# An antibody Fv against an Arthrobacter OmpR/PhoB-type domain

The target, from an OmpR/PhoB-type domain-containing protein of an unclassified Arthrobacter: MQLAAPTGSPSLSRRAVRYEGSYGSIELRGSTLRINGAPVRLAPAPLAVFGALLEARGAVLTRAHLASILPGVADAHALDMTVSRLRKALPDPRLVATVVKRGYRIPV

The starting antibody Fv: VH: QVQLVQSGAELKKPGSSVKVSCKASGYSLIFRLINWVKQAPGQGLEWIGRIFPFFPVLHYNQDFKDKATLTVDKSTNTAYMELSSLRSEDTAVYYCARGLNDPLDDWGQGTLVTVSS VL: DIQMTQSPSTLSASVGDRVTITCKASENIDDSLSWYQQKPGKAPKLLIYGASSLETGVPSRFSGSGSGTDFTLTISSLQPDDFATYYCGQDDSKAFTFGQGTKVEVK

The predicted pose of the binder on its target:
């Protein structure tokens, strides 16, 4: 049983974002995520955060930026809880690093 | 290369609507904030709103919530802003801009919308 | 919503001058402030983000400082290419707000 994330348009599902990071080879095609070739399933909010971080290609995204992409009343606490859930769902939680006083990144 | 290319200038009559496009190349829009900004002739910059397409999440300047509608066509990787019930004060250059962190780090070239009888 | 107040509205300067533009937020925004340059007929261009970080390709004569509510853009030695209008901007996670702009023109 799996929780399906919203899928992107056909154009997005054909265009993969690929990233070779310190803690794994990452491929995201639409809502389908693979790390070191293995499928990884994320709920919508963790997927949105991870997708944004992946598109940043190792740059730091601030907490304010990341909060702004989540639905509802999103604040720093809600974002930190989402990142905690994201890390738990990843094969290696070091795929998402905290940058103290700045935000989060995917390490290169 | 990353760039935002907007549709061409529009000449519209009062009461009509217009849809300005902003096509991204070099990255997917689904996980990016796309902002829209108005600049009336001789005036400063005024933020209209933004869209994060994944859900989507939309934020509008209160002054534009009944004027502008923001969408993204994911299949063509194109953001759109539709302005309704056009009036002469809607005459302006309209920009799309993306943010990577906080700021608007990449801007489209602008689209002049002229509203006149 | 957060209000951003820029000063001065217009500034006359000569090449070589040190130019200072200020931006004040109506409430604490930490360092979530950016500076933009716009020349006539062109789209705005990001100069500084995070209050003090230079965007790639921006000359080192531009610098930003401040945190909280009071921010400054400084051009250490004005060049002919720097006559333009400058805007501050901030993002409070729900809305983006620009200052009114500062036109830097030839004295």
């Amino acid at each position: 049983m799996q929780l399906a994330a919203p899928t992107g348009s056909p154009s997005l599902s054909r265009r993969a974002v690929r990233y070779e990071g310190s803690y794994g080879s990452i491929e995201l095609r639409g809502s389908t995520l693979r790390i070191n070739g293995a499928p990884v399933r994320l709920a919508p909010a963790p997927l949105a955060v991870f997708g944004a971080l992946l598109e940043a290609r190792g740059a730091v995204l601030t907490r304010a930026h990341l909060a702004s992409i989540l639905p509802g009343v999103a604040d720093a606490h809600a974002l930190d809880m989402t990142v905690s859930r994201l890390r738990k769902a990843l094969p290696d939680p070091r795929l998402v690093a905290t940058v103290v006083k700045r935000g989060y990144r995917i390490p290169v | 290369q990353v760039q935002l290319v907007q549709s061409g200038a529009e000449l519209k009559k009062p009461g009509s609507s217009v849809k300005v496009s902003c096509k991204a190349s070099g990255y997917s829009l689904i996980f990016r904030l796309i902002n829209w900004v108005k600049q009336a002739p001789g005036q400063g910059l005024e933020w209209i709103g933004r869209i994060f397409p994944f859900f989507p999440v939309l934020h509008y300047n209160q002054d534009f919530k009944d004027k502008a509608t923001l969408t993204v066509d994911k299949s063509t990787n194109t953001a759109y802003m539709e302005l309704s019930s056009l009036r002469s004060e809607d005459t302006a250059v309209y920009y799309c801009a993306r943010g990577l962190n906080d700021p608007l780090d990449d801007w489209g070239q602008g689209t002049l919308v002229t509203v006149s009888s | 919503d957060i209000q951003m107040t820029q000063s001065p509205s217009t500034l006359s300067a000569s090449v070589g001058d040190r130019v200072t533009i200020t931006c004040k937020a109506s409430e604490n925004i930490d360092d979530s402030l950016s500076w933009y340059q716009q020349k006539p007929g062109k789209a705005p261009k990001l100069l500084i983000y995070g209050a003090s970080s230079l965007e790639t390709g921006v000359p080192s004569r531009f610098s930003g400082s401040g945190s909280g509510t009071d921010f400054t853009l400084t051009i250490s030695s004005l060049q002919p290419d720097d006559f333009a209008t400058y805007y501050c901007g901030q993002d409070d996670s729900k809305a983006f707000t620009f200052g009114q702009g500062t036109k830097v023109e030839v004295k």

The site is largely helical. Target P44, L47, A48, I69, L70 and P71 offer a nonpolar surface, while E55, H65 and S68 supply polar groups. Antibody residues are marked heavy or light, all others belong to the target, and numbering runs sequentially along each chain. Plausible as they may seem, all structures and binding effects here are computed, not measured.

## The heavy loops and the target helices

What happens when heavy R32D and F55Y come together? Heavy R32 forms a salt bridge with E55 and hydrogen-bonds to its backbone, while heavy F55 rests on P44, A48, L70 and P71. The variant is predicted to bind far worse, and has no reliable pose. Aspartate may repel E55, and tyrosine's hydroxyl may suit the nonpolar patch poorly.

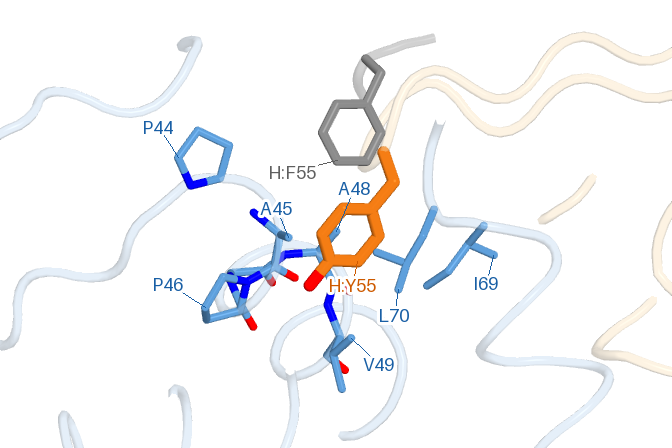
Heavy F55Y, laid onto the parent's pose near P44, A48, I69 and L70, with the old side chain gray, the new one orange and target residues blue. Only one of the repeated predictions is pictured each time, with dashes for its possible hydrogen bonds; some don't hold up in repeat predictions, and the text doesn't count them.

What about heavy S28H, at a serine grazing L12 and E55, with heavy F55I, at the ring covering P44 and P71? The pair is computed to be strongly unfavorable. Its placement is uncertain, but isoleucine may cover less surface than the ring, or histidine may crowd its neighbors.

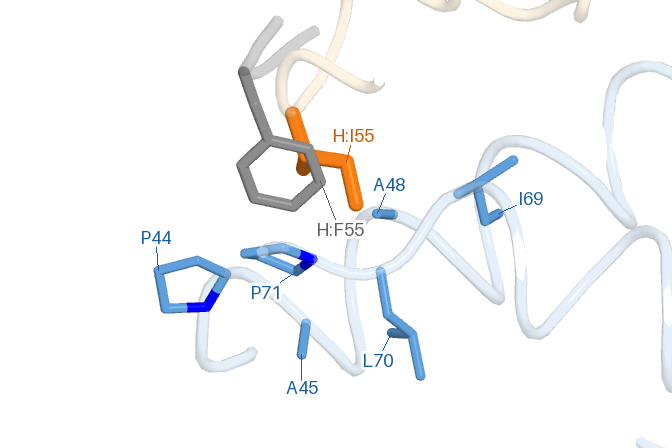
Heavy F55I beside P44, A48, L70 and P71.

How do heavy R32G and F52N fare, replacing the partner of E55 and a ring against A48 and I69? They are predicted to weaken binding greatly. No dependable pose emerges, and losing either the charge or the nonpolar packing could be responsible.

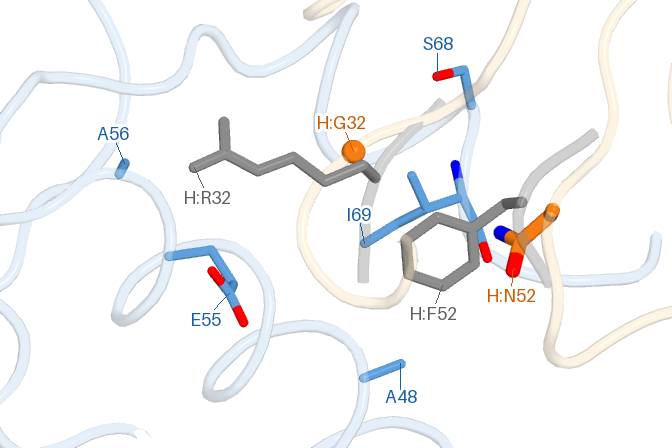
Heavy F52N and R32G, laid onto the parent's pose near A48, E55 and I69.

What if heavy F52Y alters that ring on A48 and I69, while heavy F55V replaces the one spanning P44, A48, L70 and P71? This variant is far inferior by the score. Heavy Y52 keeps its contacts and adds a hydrogen bond to the A48 backbone, but heavy V55 reaches only P71. The shrunken coverage is the likelier cause, though neither change is tested alone.

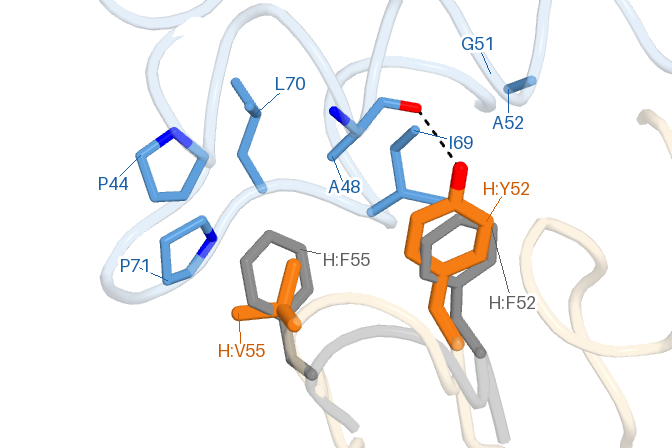
Heavy F55V and F52Y with P44, A48, I69 and P71.

What follows from heavy L33V and F54N, where leucine meets H65 and I69 and phenylalanine meets P44, L47 and A48? Predicted binding is much worse, with no trustworthy arrangement to inspect. Both side chains shrink and one turns polar, so less nonpolar surface is probably buried.

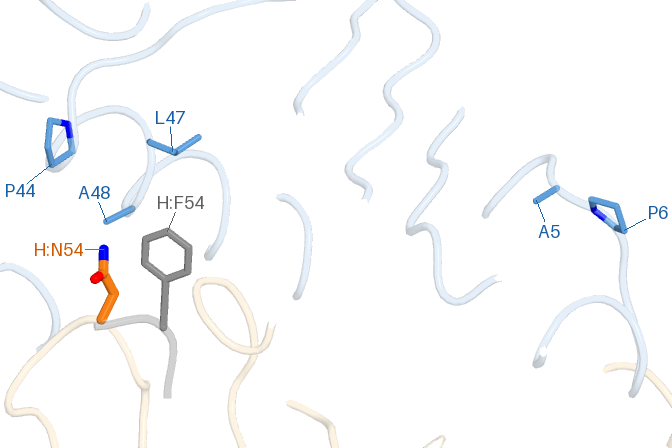
Heavy F54N near P44, L47 and A48.

How does heavy F55I, at the P44 and P71 patch, behave alongside heavy N101Y? The asparagine touches L61 and hydrogen-bonds to the V60 backbone. The combination is computed to be highly unfavorable. Its contacts are unresolved, leaving both the missing ring and the bulky tyrosine as possible causes.

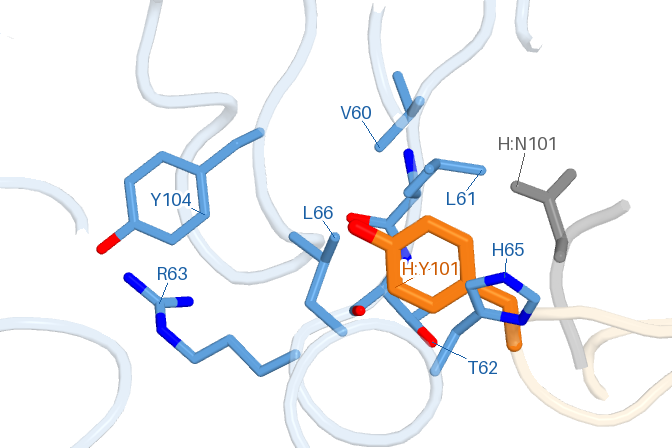
Heavy N101Y, laid onto the parent's pose near V60, L61 and H65.

## Light CDR3 and the heavy-chain contacts

What comes of heavy F54I with light S93Y? The heavy ring lies against P44, L47 and A48, whereas the light serine only brushes A64 and S68. The variant is predicted to bind much worse. Light Y93 settles against A64 and H65, but heavy I54 retains only A48, suggesting that the new packing cannot repay the loss.

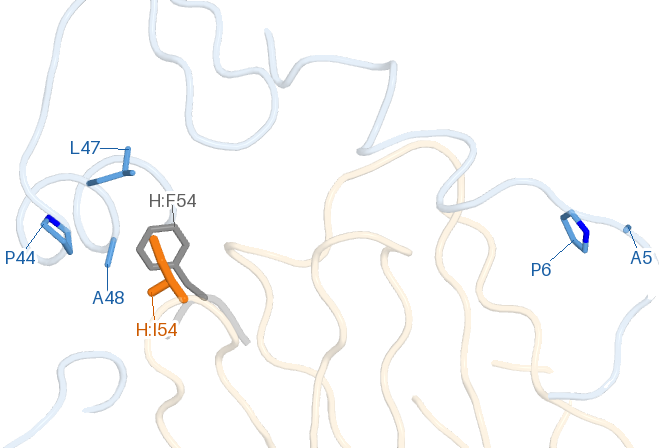
Heavy F54I beside P44, L47 and A48.

What do larger side chains do in heavy V57W and light S93F? The valine contacts I69, L70 and P71, and the serine skims A64 and S68. Together they are predicted to weaken binding sharply. The pose is unsettled, but tryptophan may be too large for valine's place.

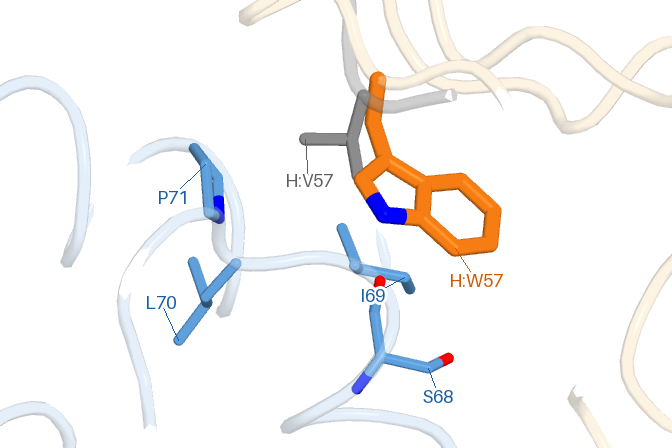
Heavy V57W with S68, I69, L70 and P71.

And smaller ones, in heavy F31L and light S93G? The phenylalanine touches L28, A48, G51 and E55, while the serine is marginal to A64 and S68. The result is far inferior by the score and cannot be placed reliably. Leucine may fit less well over small A48 and G51 than a flat ring, or glycine may loosen the light loop.

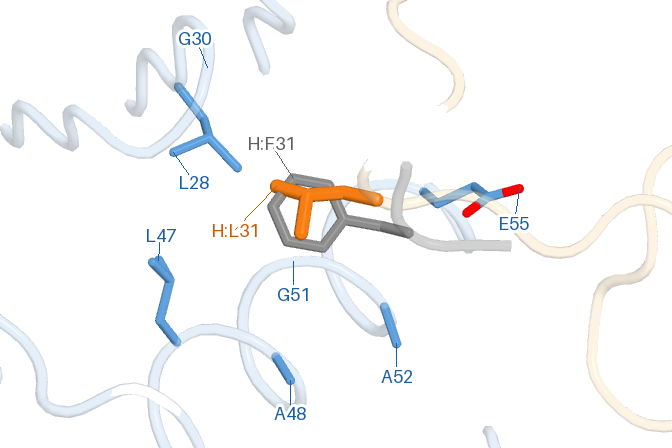
Heavy F31L among L28, A48, G51 and E55.

Where does light S93V, at that faint A64 and S68 contact, lead when paired with heavy F55I over P44 and P71? It leads to much worse predicted binding and no clear pose. Heavy F55I has now fared poorly with different partners, which points toward the lost ring without isolating it.

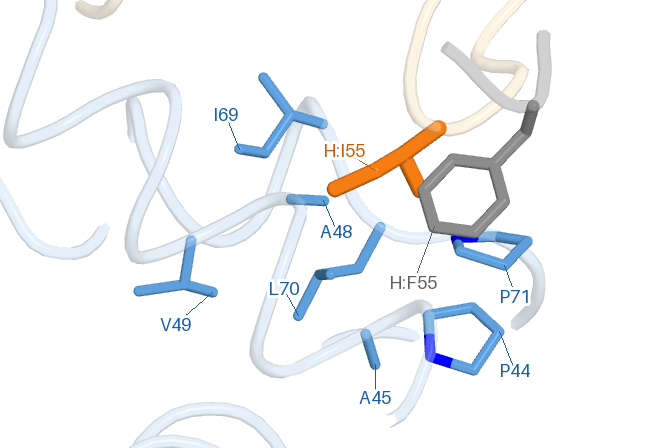
Heavy F55I, laid onto the parent's pose near P44, A48, L70 and P71.

## Around target H65 and I69

What is the effect of heavy F52W and D102L? The phenylalanine sits on A48 and I69, and the aspartate lightly touches T62, A64 and H65. The changes are computed to be very unfavorable. No reliable contacts are available to explain this, although tryptophan could overfill its space.

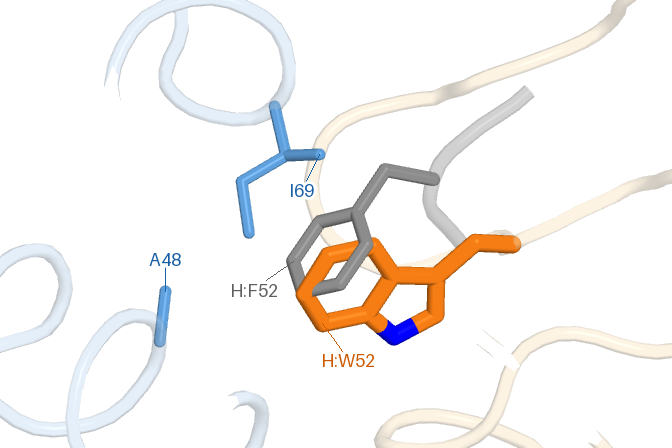
Heavy F52W next to A48 and I69.

What about heavy L33F with N101A? The leucine lies against H65 and I69, and the asparagine contacts L61 and bonds to the V60 backbone. This variant is predicted to bind better and becomes the parent sequence. Heavy F33 keeps the same partners, while heavy A101 loses the hydrogen bond and only grazes A59, V60 and L61. Elsewhere, heavy F31 gains L47, heavy L100 gains E55, and heavy F52 leaves A48. The ring may fill space better, or alanine may let the loops settle differently; the credit cannot be divided.

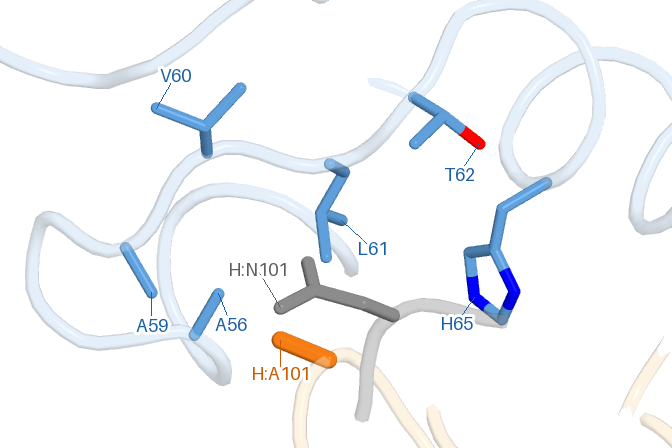
Heavy N101A near A59, V60, L61 and H65.

From this parent sequence, how do heavy R32P and the reversal heavy F33L fare? The arginine pairs with E55, and the ring contacts H65 and I69. They are predicted to weaken binding greatly, leaving the pose in doubt. Proline cannot form the salt bridge and may distort the loop, while leucine may give up some packing.

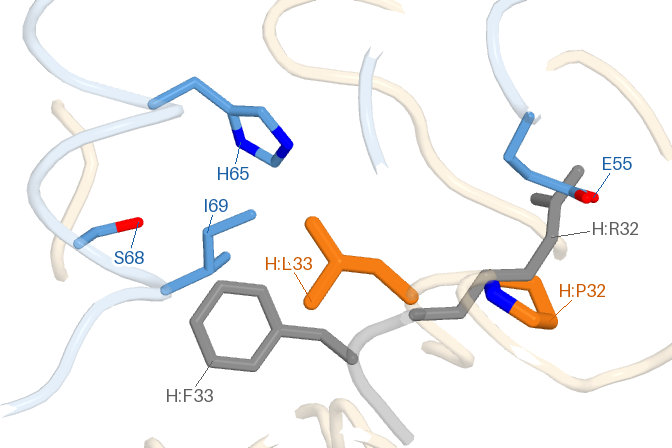
Heavy F33L and R32P with E55, H65 and I69.

## The flanks of heavy CDR1 and CDR2

What happens with heavy L29F and V57T? The leucine has no lasting target contact, while the valine touches I69, L70 and P71. The variant is superior by the score, and both changes join the parent sequence. Heavy T57 stays against I69 and L70, gives up P71, and hydrogen-bonds to the I69 backbone. Heavy F29 still makes no steady contact, but neighboring heavy S28 now rests against E55 and hydrogen-bonds to it. Threonine offers a hydroxyl at about valine's size, and phenylalanine may reposition CDR1 from within, so either could contribute.

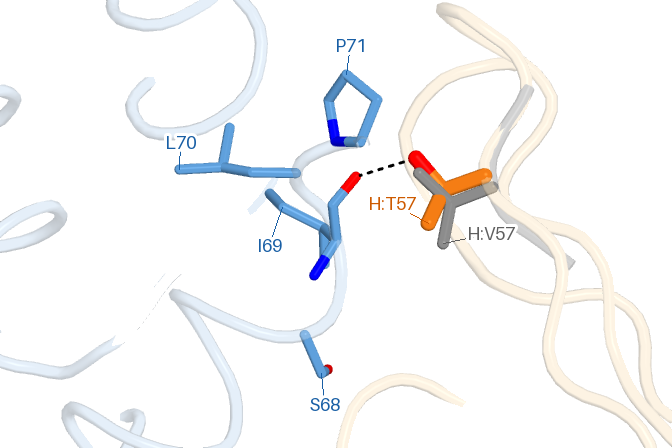
Heavy V57T beside S68, I69, L70 and P71.

What do heavy Y27W and F54D do, given that the tyrosine now leans on E55 and the phenylalanine on P44, L47 and A48? The variant is predicted to bind far worse, so the parent sequence stays. Heavy D54 holds no steady contact, and heavy W27 moves to R15. Heavy S28 loses its grip on E55, although heavy I30 picks up G30. A charge probably suits the nonpolar patch poorly, and the rearranged CDR1 may add to the cost.

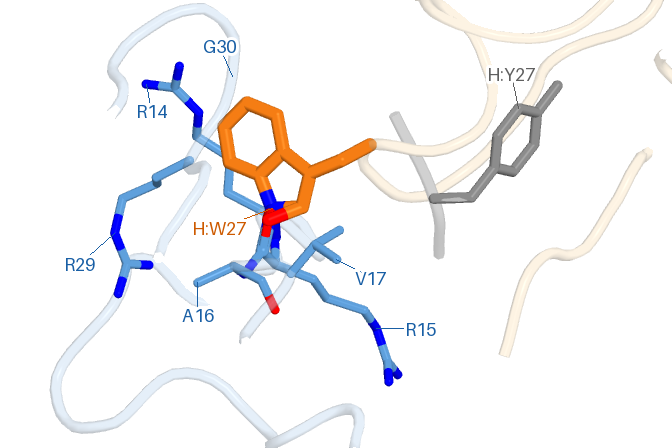
Heavy Y27W, with the parent laid onto the variant's pose, near R14, R15, V17 and G30.

## The whole interface

The best design carries heavy L29F, L33F, V57T and N101A. It is predicted to bind far better than the start, with a confidently modelled interface.

Its sequence: VH: QVQLVQSGAELKKPGSSVKVSCKASGYSFIFRFINWVKQAPGQGLEWIGRIFPFFPTLHYNQDFKDKATLTVDKSTNTAYMELSSLRSEDTAVYYCARGLADPLDDWGQGTLVTVSS VL: DIQMTQSPSTLSASVGDRVTITCKASENIDDSLSWYQQKPGKAPKLLIYGASSLETGVPSRFSGSGSGTDFTLTISSLQPDDFATYYCGQDDSKAFTFGQGTKVEVK

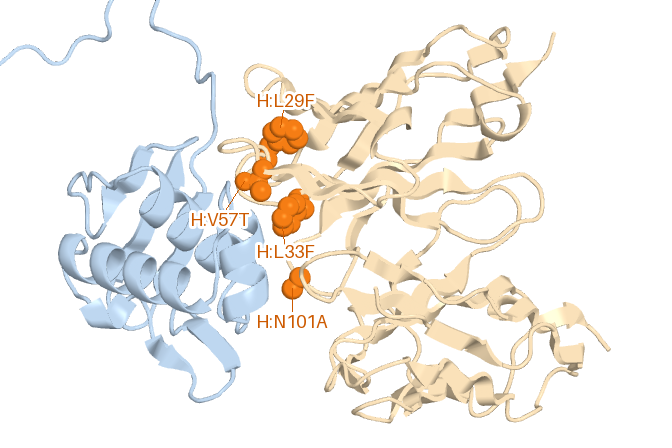
The final complex, with the target pale blue, the antibody pale orange and the side chains changed from the start as orange spheres.

The predictions favor a heavy chain that lays phenylalanines across the target's nonpolar surface. Heavy F31 covers L28, L47, A48 and G51, heavy F54 and F55 share P44 and A48, and heavy F33 and F52 meet I69. Polar contacts complete the fit: heavy R32 and S28 engage E55, while heavy T57 and H59 bond to the backbones of I69 and S68. In CDR3, nonpolar heavy L100 spans A52, E55, A56 and L61, and small heavy A101 now touches H65. The light chain plays a lesser part, with the light D91 backbone bonding to H65 and light S93 against A64.

Because the changes come in pairs, lessons about single positions remain inferences. Within that limit, the predictions favor phenylalanine at heavy 29 and 33, a positive charge at heavy 32, a compact hydroxyl side chain at heavy 57 and a small residue at heavy 101. They disfavor replacing the phenylalanines at heavy 31, 52, 54 or 55, removing the arginine that pairs with E55, and putting tryptophan at heavy 57.